# Minibinder design against a phosphoribosyltransferase

The target was a phosphoribosyltransferase from Aquificota.

Target sequence: MFKDREEAGKLLAQALAPVIDYSARPIVLAIPRGGIPVAYQIAKTLKIPMSIVVVRKLGLPWNEEAGFGAVDPTGTAYYEESVLRFLSPEDVKKVLEKELKELKERERKFLPEGYPDLRGRQVIIVDDGVATGYTAIAAAQFAKKMGAKEVIVAVPVCPVDAKARIAPYVDKFICYYPVSSPHFAVGMFYQDFHQLTDEEALSYIRKAKEEGLFEPTSEAGTP

Starting binder sequence: MSFRELFGLEGFSDDELEEFFREAFRAAREYDRRHGDSASRRAREFFNEFNLLLIDAIREFARR

All structures and binding effects described here are a model's predictions, not measurements.

## Contacts with the target's Phe86 and Trp62

The first variant, R22M/N51Q, was a predicted regression from the starting design, which served as the running best. In the binder's second helix, Met22 lay against the target's Phe86, as Arg22 had. In the third helix, Gln51 kept the hydrogen bond that Asn51 had made to the target's Trp62, but leaned on that residue instead of Asn63. The longer amide may have fitted this loop less well, although the loss could have come from either substitution.

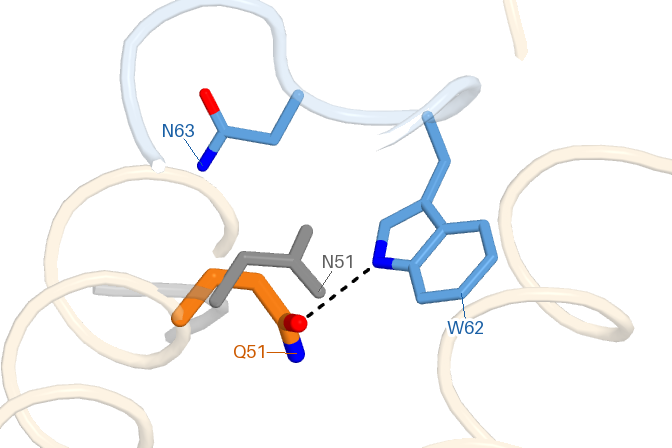
N51Q beside the target's Trp62 and Asn63, with the old side chain in gray, the new one in orange and target residues in blue. The close-ups each come from a single predicted structure, whose polar contacts are dashed; the text counts only contacts that most of the models share.

With D32P/I58L, the target was expected to be held more weakly. The binder's Asp32 had rested against the target's Trp62, which Pro32 only grazed. Proline also lacks the backbone NH that helices use for hydrogen bonding, so it may have disturbed the second helix. Leu58 retained the contacts of Ile58 with the target's Val83 and Phe86, making proline the likelier cause.

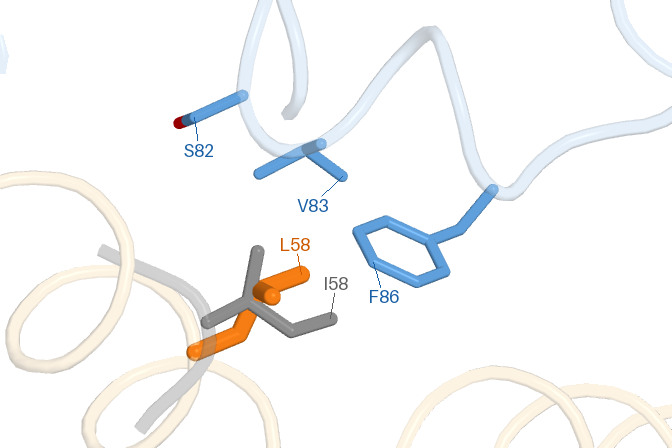
I58L with the target's Ser82, Val83 and Phe86.

Per the model, I58S/F61E probably lowered affinity sharply. No reliable bound arrangement emerged, so the new contacts could not be read. Both positions lay in the binder's third helix, where Ile58 had covered the target's Val83 and Phe86 and Phe61 had just reached its Arg85. A small polar serine would leave that nonpolar surface poorly covered, while glutamate removed an aromatic ring that may have supported the binder's fold.

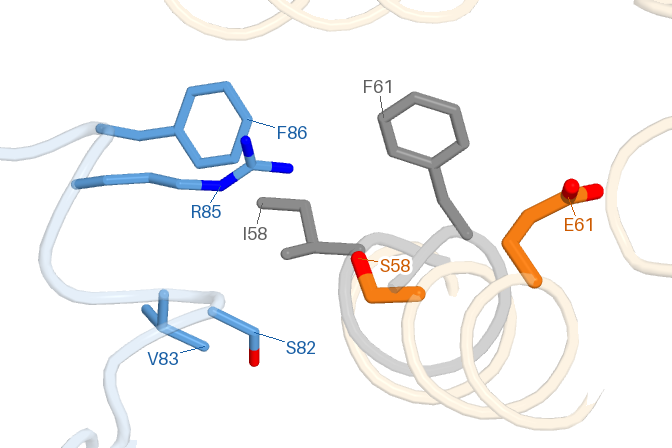
I58S/F61E laid onto the earlier design's pose, with the target's Ser82, Val83, Arg85 and Phe86.

## Around the target's Trp62 loop

Under the R29K variant, interaction with the target was predicted to be favored, and it became the running best. Like arginine, Lys29 in the second helix lay against the target's Trp62 and formed a salt bridge with Asp91, though it no longer pressed closely against the aspartate. Elsewhere, the binder's Asn48 lost a backbone hydrogen bond to the target's Asn63. These contacts did not explain the gain, but the slimmer lysine may have been easier to accommodate between ring and carboxylate.

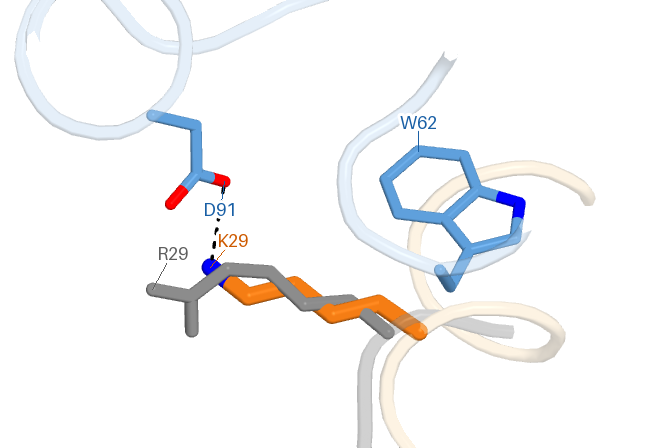
R29K with the target's Trp62 and Asp91.

Relative to the running best, D32N/I55V seemed in the model to favor complex formation, and both substitutions were carried forward. Asn32 preserved the contact with the target's Trp62 while removing a negative charge beside the ring. In the third helix, Ile55 had reached the target's Leu60, Ala66 and Val83, whereas the shorter Val55 kept only Val83. A neutral amide may have been cheaper to bury, or valine may have eased crowding; the pair could not distinguish these possibilities.

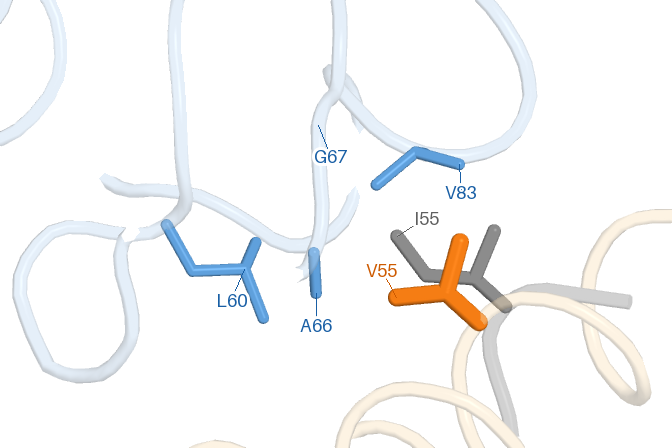
I55V with the target's Leu60, Ala66, Gly67 and Val83.

When A28Q/N48Y was engineered into the binder, it made a much looser predicted partner. Gln28 still met the target's Trp62, as Ala28 had. Asn48, which in the running best hydrogen-bonded to the target's Asn63 and touched Glu65, gave way to a tyrosine that lay against both and bonded to Asn63 through a backbone group. The binder's Phe47 also lost touch with Trp62, suggesting that added bulk had disturbed the fit around the tryptophan.

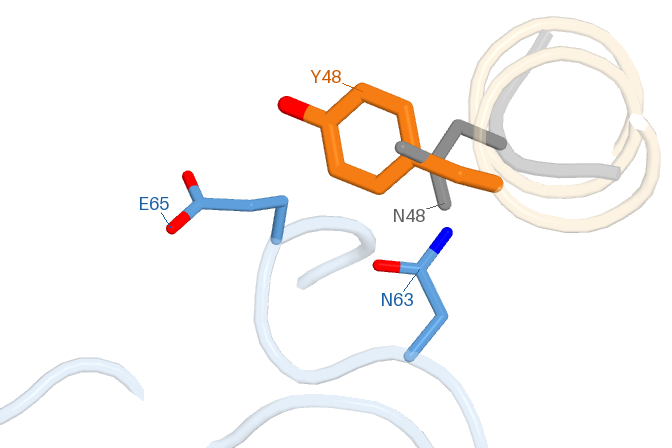
N48Y with the target's Asn63 and Glu65.

A28S alone was a computed regression from the running best. Ser28 remained against the target's Trp62, while the binder's Asn48 settled against Asn63 and exchanged its earlier hydrogen bond for one involving the backbone. Because serine is small, bulk could hardly be the only concern at position 28. Alanine's nonpolar methyl group and stronger helix preference probably suited this spot better than a hydroxyl.

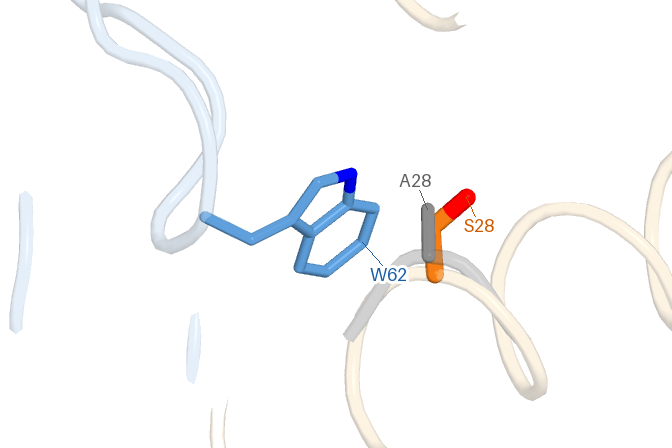
A28S beside the target's Trp62.

## The nonpolar patch and its borders

Were F25G/R59S adopted, the model expected the target to be held far more weakly. It found no dependable placement for this variant. Phe25, in the second helix, had spanned a nonpolar patch formed by the target's Leu60, Trp62, Val83, Phe86 and Leu87. Arg59, in the third, had formed a salt bridge with the target's Glu80 and a hydrogen bond to the Gly67 backbone. Glycine could not fill the patch, and serine lacked arginine's reach and charge, so either may have been costly.

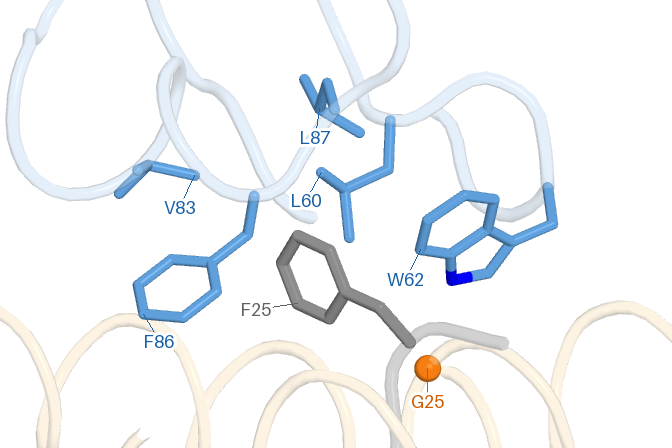
F25G, with the variant laid onto the earlier design's pose, among the target's Leu60, Trp62, Val83, Phe86 and Leu87.

According to the model, F21W/N51H probably reduced affinity greatly. The position of the binder was again uncertain. Phe21 had rested on the target's Phe86, and Asn51 had nestled against Leu60 and Asn63 while hydrogen-bonding to Trp62. Both replacements were larger and may have overfilled their sites. For position 51, that inference agreed with the earlier glutamine variant, though neither substitution there was tested alone.

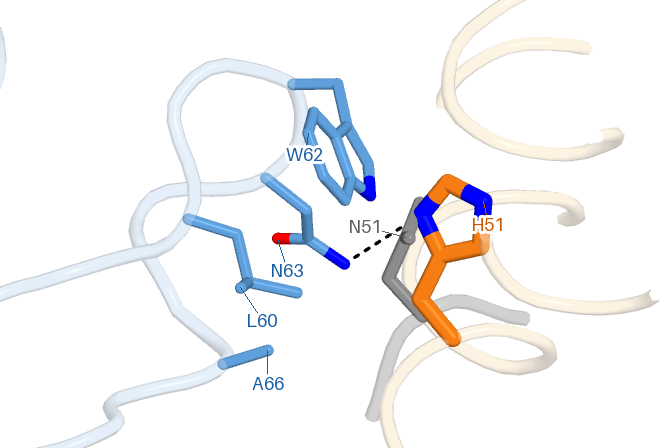
N51H with the target's Leu60, Trp62, Asn63 and Ala66.

Under F47A/A62L, the computed interaction was strongly disfavored, with no trustworthy complex to inspect. Alanine removed the ring with which the binder's Phe47 had met the target's Trp62. Near the end of the same helix, the binder's Ala62 had only brushed the target's Ser82, and leucine may have been too large there.

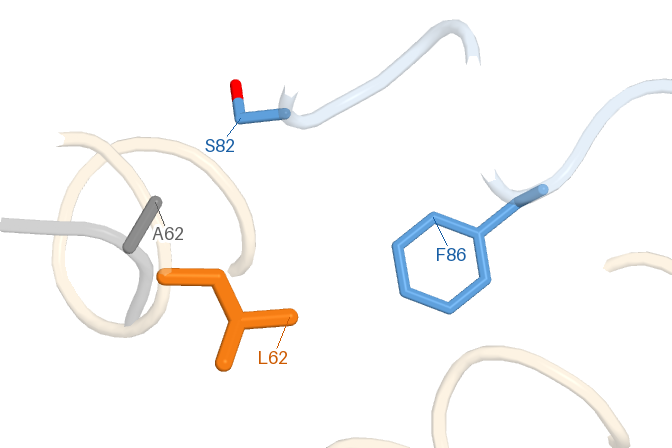
A62L with the target's Ser82 and Phe86.

Compared with the running best, F47V/A62L also seemed to strongly disfavor complex formation in the model, which again left the binding geometry unresolved. Valine offered more nonpolar surface than alanine but did not rescue the design. Its short, branched side chain may have been unable to reach the target's Trp62. Since both variants carried Leu62, however, the need for Phe47 remained unproven.

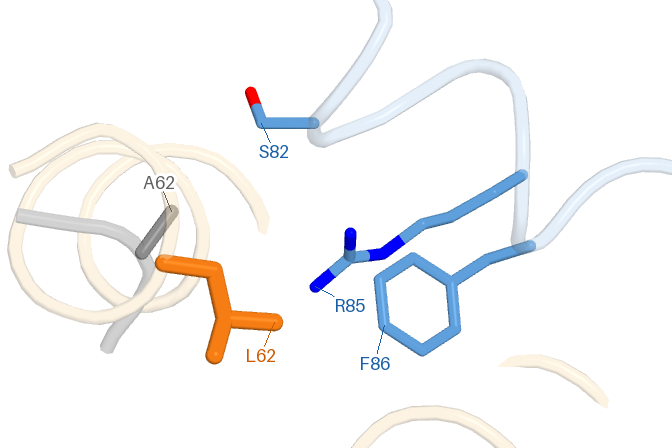
A62L with the target's Ser82, Arg85 and Phe86.

Introducing R22L/F25L gave the target a looser predicted partner. Leu22 kept the contact with the target's Phe86 and removed the positive charge that Arg22 had placed near its Arg85. Leu25, however, reached only the target's Trp62 and Phe86, giving up Leu60, Val83 and Leu87. The poorer coverage plausibly outweighed any relief of repulsion, suggesting that position 25 needed breadth as well as hydrophobicity.

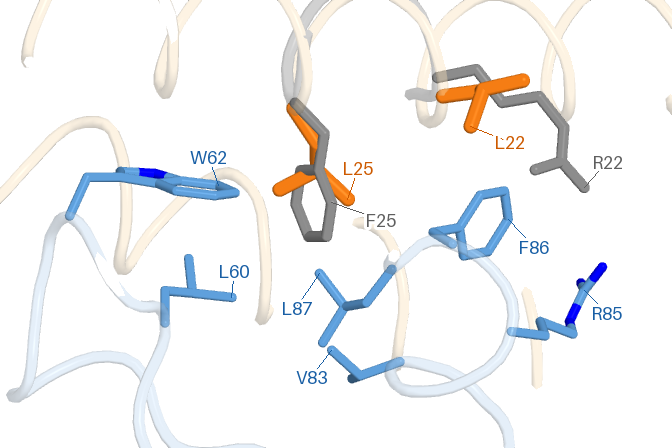
R22L/F25L with the target's Leu60, Trp62, Val83, Arg85, Phe86 and Leu87.

A28V/R59Q marked a large predicted regression from the running best. Gln59 touched the target's Glu80 and Val83 and hydrogen-bonded to Tyr134, but lost arginine's salt bridge to Glu80 and its bond to the Gly67 backbone. The binder's Asn48 gained a hydrogen bond to the target's Glu65. Val28 stayed against the target's Trp62 while Phe47 parted from it, as in the Gln28 variant. The new hydrogen bonds apparently could not offset the lost charge pair, possible crowding at position 28, or both.

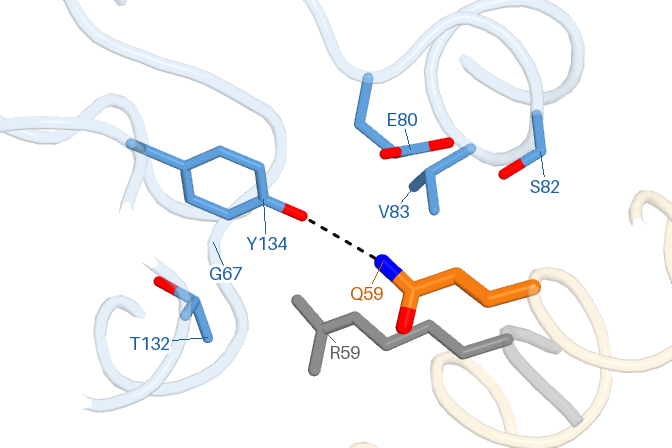
R59Q with the target's Gly67, Glu80, Ser82, Val83, Thr132 and Tyr134.

## The target's Arg85–Asp91 stretch

With R4L/E18V adopted, the target was expected to be held more tightly, and this variant became the running best. Neither Arg4 nor Leu4, in the first helix, made a lasting contact with the target. Glu18, in the second, had formed a salt bridge with the target's Arg85 and rested on Phe86, whereas Val18 scarcely reached either. Meanwhile, the binder's Phe3 gained contact with the target's His183. A repositioned first helix may have helped, and an exposed salt bridge often contributes little, but neither substitution could be credited alone.

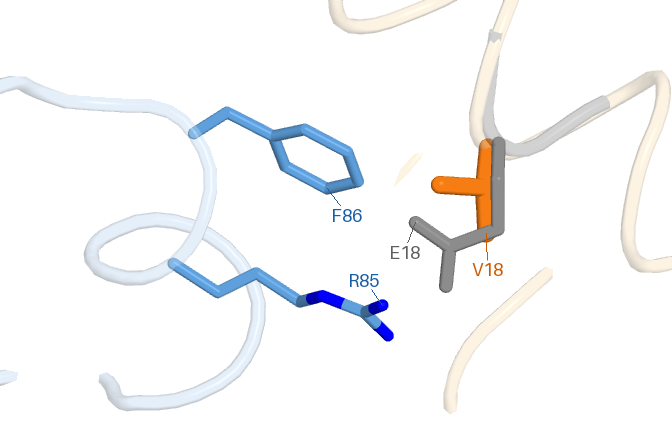
E18V with the target's Arg85 and Phe86.

Per the model, F25L/K29R probably lowered affinity greatly. Leu25 again kept the target's Trp62 and Phe86 but lost Leu60, Val83 and Leu87. Arg29 preserved lysine's contact with Trp62 and salt bridge to Asp91, while the binder's Asn48 lost contact with the target's Glu65. Both substitutions may have contributed, since one left the nonpolar patch underfilled and the other reversed an earlier predicted gain.

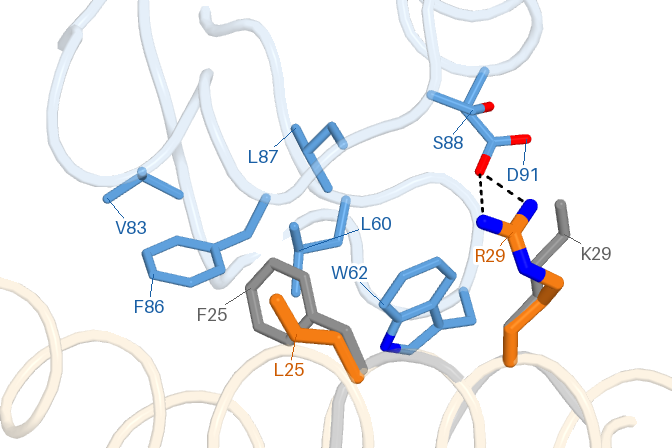
F25L/K29R with the target's Leu60, Trp62, Val83, Phe86, Leu87, Ser88 and Asp91.

## What the target favors in a binder

The best design carried R4L/E18V/R29K/D32N/I55V. It was predicted to bind far better than the starting design, and its interface was modelled with confidence.

Final binder sequence: MSFLELFGLEGFSDDELVEFFREAFRAAKEYNRRHGDSASRRAREFFNEFNLLLVDAIREFARR

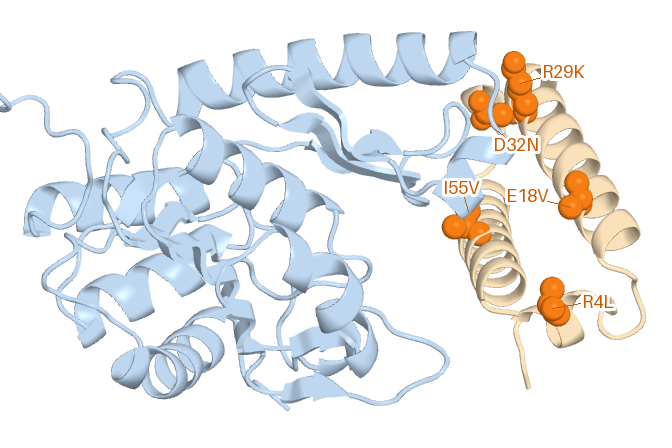
The final complex, with the target in pale blue, the binder in pale orange and side chains that differ from the start as orange spheres.

The predictions favored broad nonpolar coverage of the target's Leu60, Trp62, Val83, Phe86 and Leu87. The binder's Phe25 spanned this patch, supported by Phe21 and Ile58 at Phe86 and by Phe47 at Trp62. Beside Trp62, they favored a small nonpolar alanine at binder position 28 and a lysine at 29 that paired with the target's Asp91. These were the only preferences tested by single substitutions.

The paired variants pointed to compact amides at binder positions 32, 48 and 51 along the Trp62 loop, and to a long, positive Arg59 reaching the target's Glu80 and Gly67 backbone. Valine was accommodated at 55, the salt bridge from position 18 appeared dispensable, and Phe3 extended the final interface to the target's Pro182 and His183.

The predictions argued against smaller side chains at binder positions 25 and 47, polar or bulky ones at 28, proline at 32, serine at 58, loss of the charge at 59, and added bulk at 21, 48, 51 or 62. Most of these cautions rested on paired substitutions and so remained tentative.